The target was an Xcc1710-like domain-containing protein from Betaproteobacteria, possibly a single domain of the full protein. Its site comprised a helical stretch, neighbouring strands and loops, with hydrophobic side chains bordered by charged ones.

Target sequence: MKLHEQRVAHLNTVTGYGPGYIEINGARHAGNLIVVAAAVQSWAVAGFESLQRQDFDPVLSHEPEVVLLGTGLRHRLVHPALTASLARAGVALEAMDTRAACRTYNILVSDGRRVAGALLQEVAGS

Starting sequence of the 66-residue minibinder: DYRAYYARIFRRLFEESDDPAVVGESFRNYVRIMRPRFRRAGSEADLAAFTSFMYRLFLEYRRRNR

Backbone model:
């Protein structure tokens, strides 16, 4: 039993990406995903065009200060109401293409920021 | 010293990328996301200093990879 151990967990960082996968700490993940410093989770969303506020509930459970939305192969603009809704919860939503989100996530997590990557795959259905 | 810490992080990014546009994009995204947070904390001068420092590192990277 590890009581009172204050080990810094290995940071989850993106170590690679391609069509249909994102590699976290050397392990490939297919499908859309949520990544934070301490966890990697599947993100059960239908795709970018149907994103709603509640799709971010599993992301916000990690209490991030900023969410990086990887919008797939190209940067796609989220509806301003979605951005405003997260801002009312004290969370910045920053949309960019998924590869840019992966790189920006790595910088912010290494900076010690409470960042979550909400990442859509670059393939159809994202 | 925050400058030494960030220099190590960004130097690794610079060394892993052959495309100056990708490095520049990553830098611009970081600054865009962090500027409001530095302003709220009253640390805007620190962000300006960091931005200037990172720009000089980017120029050094480009020089090495000519």
């Amino acid at each position: 039993m590890k009581l009172h151990e204050q080990r810094v967990a290995h940071l989850n960082t993106v170590t690679g990406y391609g069509p249909g996968y994102i590699e976290i700490n050397g392990a490939r993940h297919a499908g859309n995903l949520i990544v934070v410093a301490a966890a990697v989770q599947s993100w059960a969303v239908a795709g970018f065009e149907s994103l709603q506020r509640q799709d971010f509930d599993p992301v916000l459970s990690h209490e991030p200060e900023v969410v990086l939305l990887g919008t797939g192969l190209r940067h796609r603009l989220v509806h301003p109401a979605l951005t405003a809704s997260l801002a009312r919860a004290g969370v910045a939503l920053e949309a960019m293409d998924t590869r840019a989100a992966c790189r920006t996530y790595n910088i912010l997590v290494s900076d010690g920021r409470r960042v979550a990557g909400a990442l859509l795959q670059e393939v159809a259905g994202s | 010293d925050y400058r030494a810490y960030y220099a190590r992080i960004f130097r690794r990014l610079f060394e892993e990328s052959d495309d100056p546009a990708v490095v520049g994009e990553s830098f611009r995204n970081y600054v865009r996301i962090m500027r409001p947070r530095f302003r709220r904390a009253g640390s805007e001068a620190d962000l300006a200093a960091f931005t200037s420092f990172m720009y000089r590192l980017f120029l050094e990277y480009r020089r090495r990879n000519r």

The binder's first two helices met the target around I107 and L108, which were flanked by R103, D111, R113, E94 and E65. All structures and binding effects here are model predictions, and experiments might show otherwise. Each variant carried one mutation in the binder and was compared with the working design, the best found up to that point.

With L13->I, predicted recognition of the target improved. Both side chains rested against target I107 from the first helix, but binder I9, R12 and E16 now also packed against target D111, I107 and R103, respectively. The branched isoleucine may have seated the helix more closely. The mutation was carried forward.

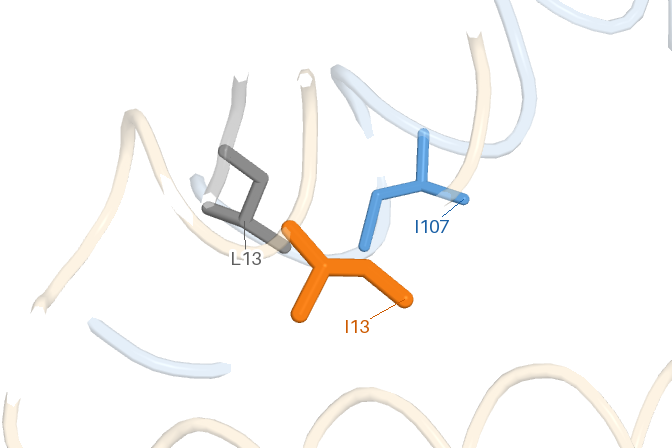
L13->I beside target I107, with the old side chain gray, the new one orange and target residues blue. Dashes in these pictures mark polar contacts in a single prediction; some don't hold up in repeat predictions, and the text doesn't count them.

The V22->I variant seemed, in the model, to bind far less strongly than the working design. V22, in the second helix, had packed against target R103, and with isoleucine the binder could not be placed reliably. Perhaps even one extra carbon crowded this spot.

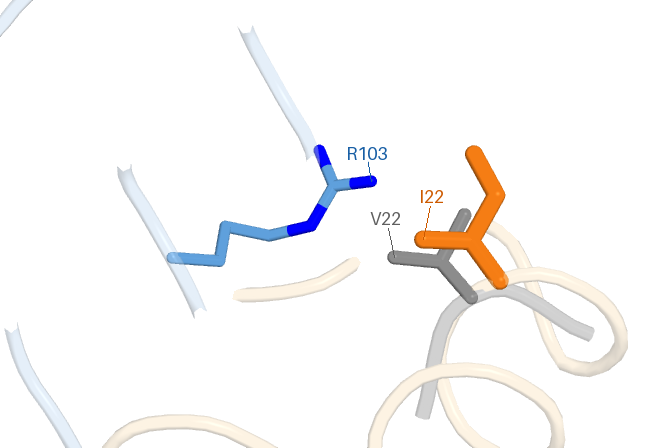
V22->I, overlaid on the earlier design's pose, near target R103.

The predicted outcome for V22->W was a large loss. No dependable complex emerged with an indole replacing the valine beside target R103. Both results at this position suggested little room for growth, so valine stayed.

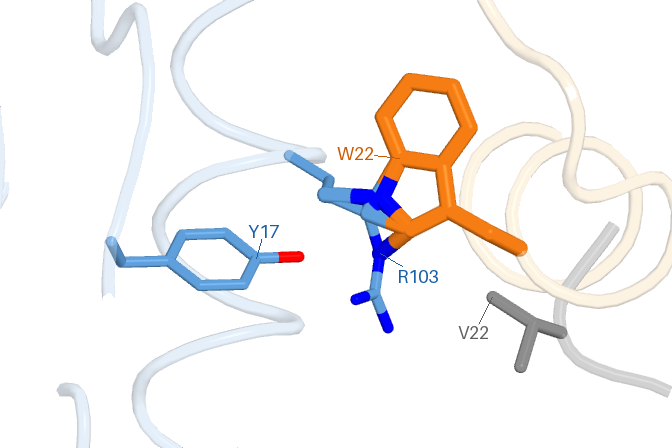
V22->W with target Y17 and R103.

E16->S likely left complex formation about unaffected in the prediction. The first-helix glutamate had lain against target R103 and hydrogen-bonded to N106, whereas serine made no lasting contact. Binder R12 also shifted from target I107 to S110. The glutamate's contacts appeared dispensable, but without a gain the mutation was not adopted.

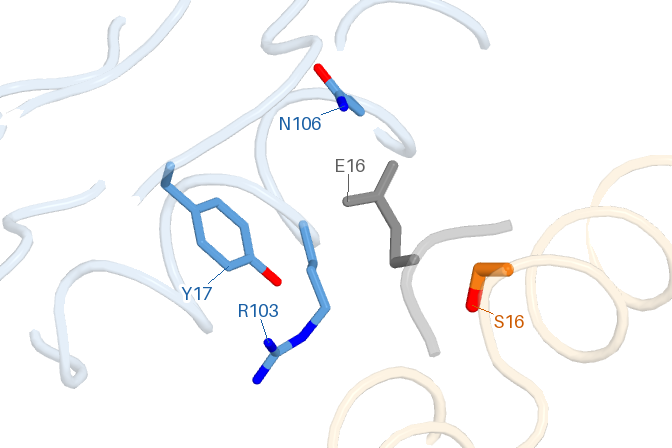
E16->S with target Y17, R103 and N106.

If E25->P was made, the binder was expected to bind much worse. In the second helix, E25 had formed a salt bridge with target R103, despite lying near the like-charged D97. Proline, which left the binding mode uncertain, removed that bridge and may also have distorted the helix.

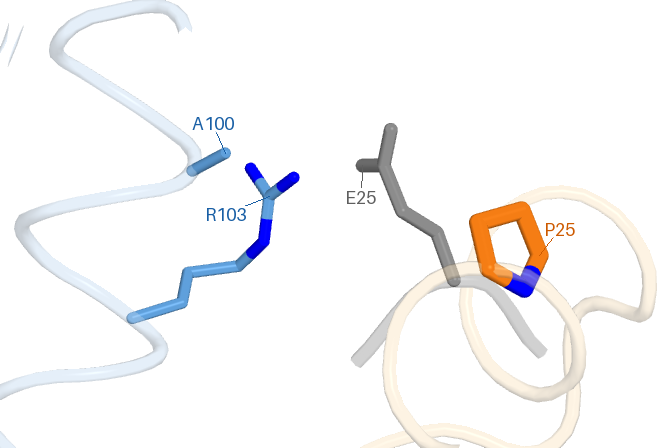
E25->P with target A100 and R103.

Put simply, E25->F made the modelled binder stick far less tightly, again without a trustworthy placement. Phenylalanine suits a helix better than proline, so the missing charge pair with target R103 was the simplest shared explanation, though bulk could have contributed.

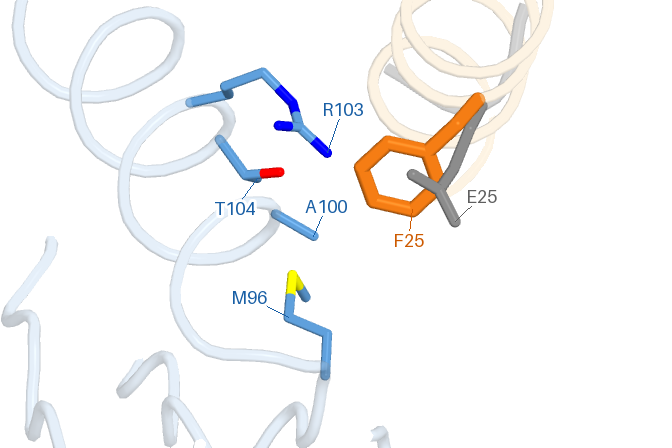
E25->F, overlaid on the earlier design's pose, among target M96, A100, R103 and T104.

With R32->F, predicted recognition deteriorated sharply. This second-helix arginine had paired with target E94, and the variant found no well-defined position on the target. An aromatic ring was probably a poor partner for that carboxylate.

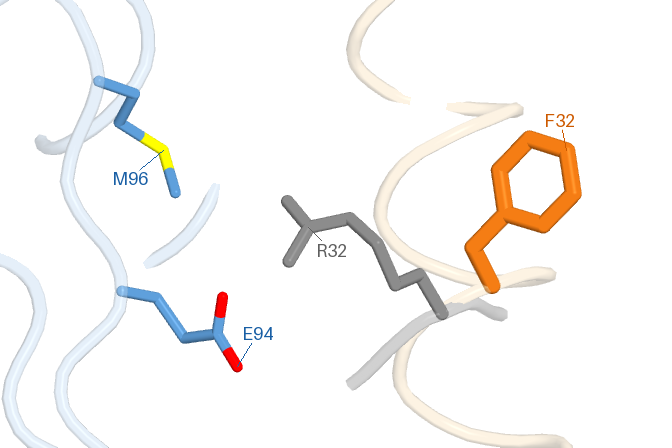
R32->F, overlaid on the earlier design's pose, near target E94 and M96.

The Y30->K variant appeared to bind far less strongly in the model. From the second helix, the tyrosine had covered target I107 and L108. Lysine gave no credible arrangement, plausibly because a flexible, charged chain could not replace a broad ring on this hydrophobic patch.

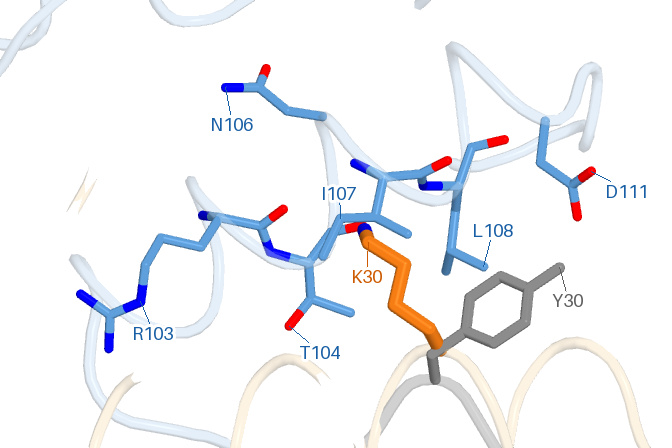
Y30->K, overlaid on the earlier design's pose, with target R103, T104, N106, I107, L108 and D111.

The computed outcome for R12->I was a wash. On the first helix, arginine had touched target I107, and isoleucine touched both I107 and S110, while binder E16 lost its packing against target R103. The positive charge seemed unnecessary here, but the working design kept R12.

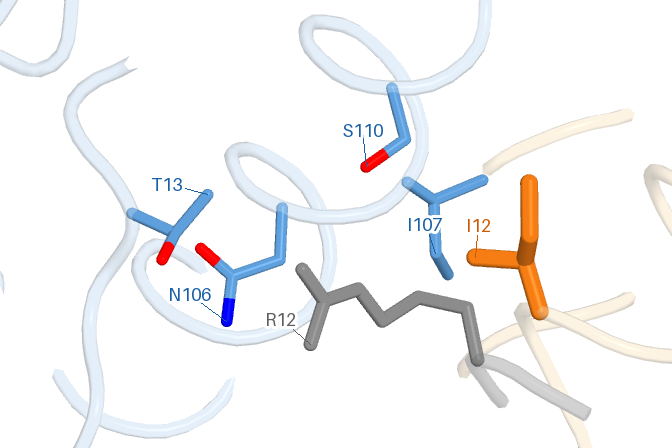
R12->I with target T13, N106, I107 and S110.

P36->R likely favored complex formation, according to the prediction. The proline, late in the second helix, had made no sustained target contact. Arginine lay along target E94 and formed a salt bridge with it, which apparently outweighed the loss of binder R12's contact with target I107 and E16's with R103 and N106. This variant became the working design.

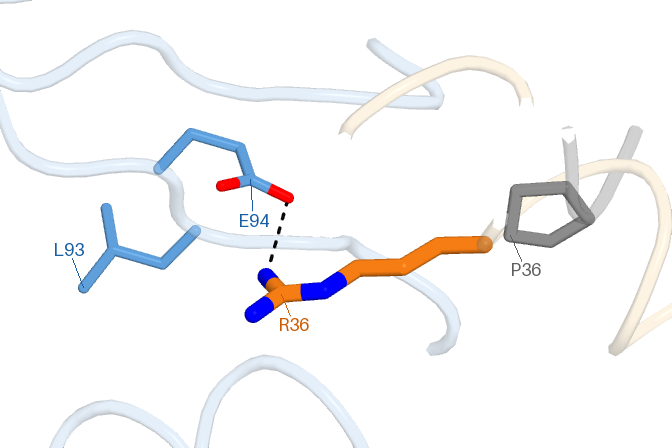
P36->R with target L93 and E94.

If S26->I was made, the binder was predicted to bind better. The second-helix serine had only grazed target R103 and I107, while isoleucine packed against R103, whose long aliphatic stem can accept a hydrophobic neighbour. Binder R12 and E16 regained their earlier contacts, although R12 lost a hydrogen bond to target S110 and binder M34 left target R113. The mutation was kept.

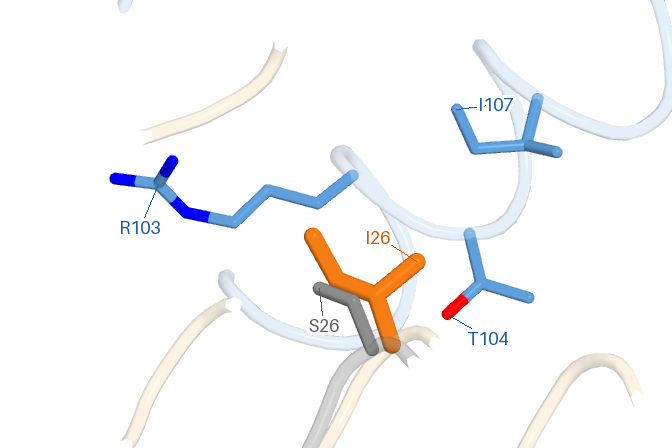
S26->I with target R103, T104 and I107.

Put simply, the reversal R36->P made the modelled binder stick less tightly. The packing and salt bridge with target E94 disappeared, and new contacts elsewhere, including a hydrogen bond from binder R37 to the backbone of target E65, did not compensate. This supported the value of R36, which stayed.

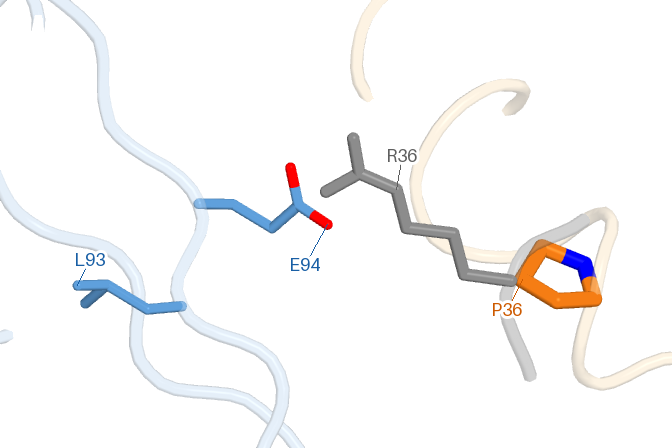
R36->P with target L93 and E94.

With I26->V, predicted recognition continued essentially unaltered. Valine still packed against target R103, while binder E16 traded its previous contacts for a salt bridge with target R103 and packing on I107. Either branched hydrophobic residue seemed adequate, and isoleucine remained.

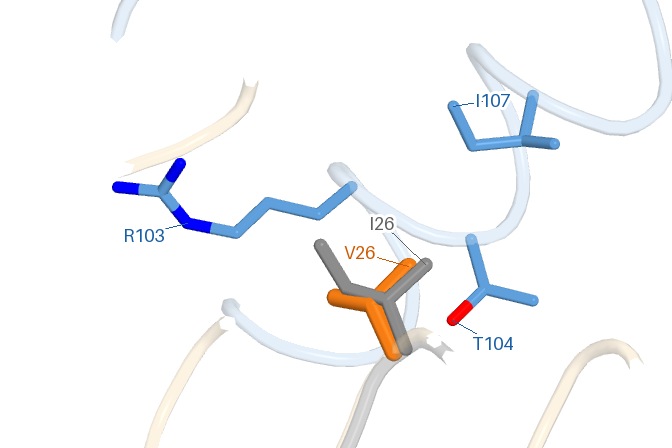
I26->V with target R103, T104 and I107.

The R37->E variant seemed, in the model, to bind less strongly than the working design. At the end of the second helix, R37 had formed a salt bridge with target E65 and rested against R113 despite their shared charge. Glutamate instead put a negative charge near E65, presumably turning attraction into repulsion. Binder R36 also lost its packing against target E94, though it picked up A92.

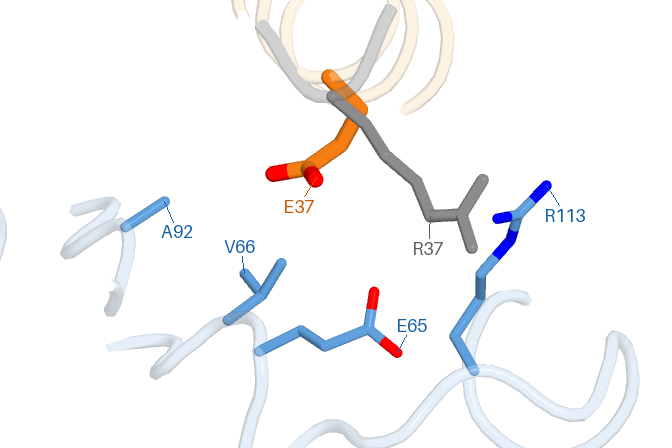
R37->E with target E65, V66, A92 and R113.

The predicted outcome for I9->Y was a heavy loss. This first-helix isoleucine had sat against target D111, and with tyrosine no reliable pose was found. The larger ring may not have fitted between the two proteins.

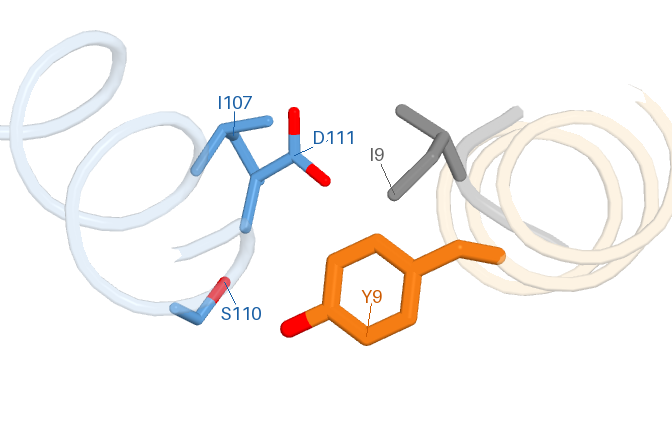
I9->Y, overlaid on the earlier design's pose, near target I107, S110 and D111.

I33->E likely disfavored complex formation strongly, as computed. I33, in the second helix, had packed against target L108 and E94, and the variant's placement was unresolved. A carboxylate here would probably both spoil the hydrophobic contact and repel E94.

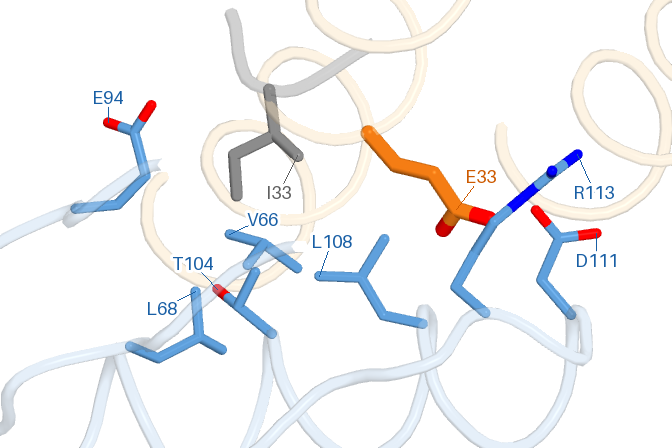
I33->E, overlaid on the earlier design's pose, among target V66, L68, E94, T104, L108, D111 and R113.

If N29->M was made, the binder was expected to bind far worse. The second-helix asparagine had nestled against target M96 and T104, and methionine yielded no convincing complex. Its greater length may have been the problem, but the contacts alone did not explain the result.

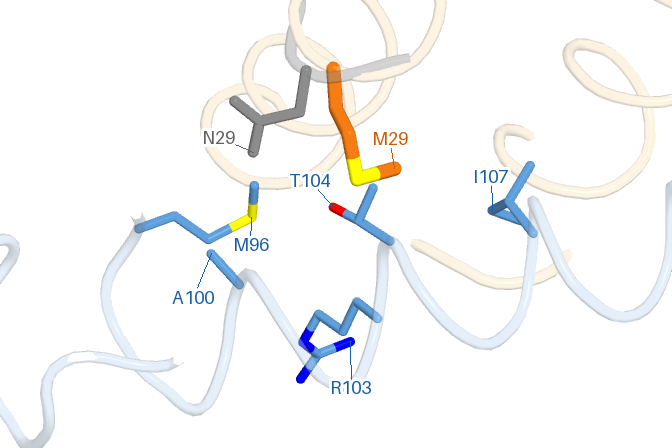
N29->M, overlaid on the earlier design's pose, among target M96, A100, R103, T104 and I107.

Put simply, R37->D made the modelled binder stick far less tightly. Like glutamate, aspartate removed the positive partner of target E65, but this time the binding mode itself became doubtful. Both acids pointed to a charge mismatch, though why the shorter one fared worse was unclear.

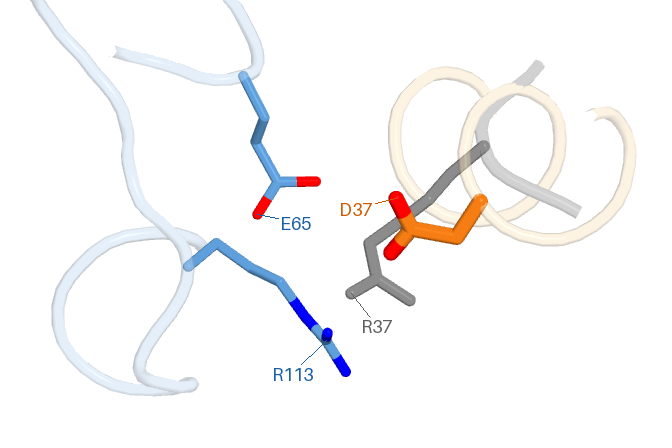
R37->D, overlaid on the earlier design's pose, near target E65 and R113.

With Y5->R, predicted recognition improved. Early in the first helix, tyrosine had packed against target D111 and hydrogen-bonded to it. Arginine formed a salt bridge with D111 and a hydrogen bond to its backbone, which apparently outweighed the nearby positive charge of target R113. Binder E16 and M34 also gained packing against target N106 and R113, respectively. The mutation was retained.

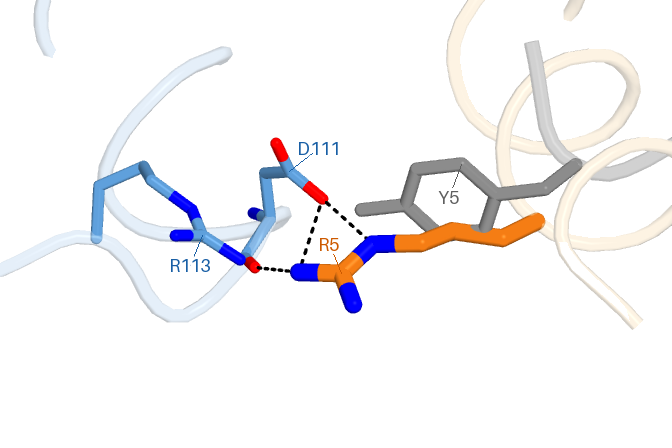
Y5->R with target D111 and R113.

The best design overall therefore carried Y5->R + L13->I + S26->I + P36->R. It was predicted to bind far better than the starting design, with a confidently modelled interface.

Final sequence: DYRARYARIFRRIFEESDDPAVVGEIFRNYVRIMRRRFRRAGSEADLAAFTSFMYRLFLEYRRRNR

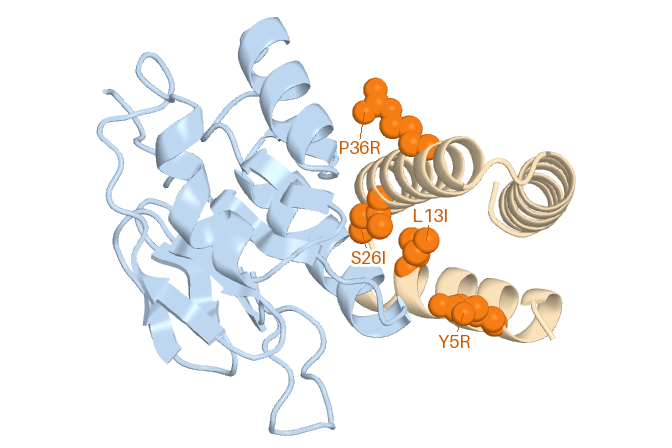
The whole final complex, with the target pale blue, the binder pale orange and the side chains that differ from the start as orange spheres.

Taken together, the predictions favored a hydrophobic centre over target I107 and L108, supplied by binder I13, Y30 and I33, with isoleucine or valine at binder position 26 against target R103. Around this centre they favored complementary charges: binder R5 for target D111, R32 and R36 for E94, R37 for E65, and E25 for R103. Binder positions 12 and 16 tolerated the replacements tried.

The predictions argued against placing a charge at binder position 30 or 33, an acid at 37, or an uncharged residue in place of E25, R32 or R36. They also disfavored the larger side chains tried at I9, V22 and N29, where the binder's original, more compact residues appeared to suit the target better.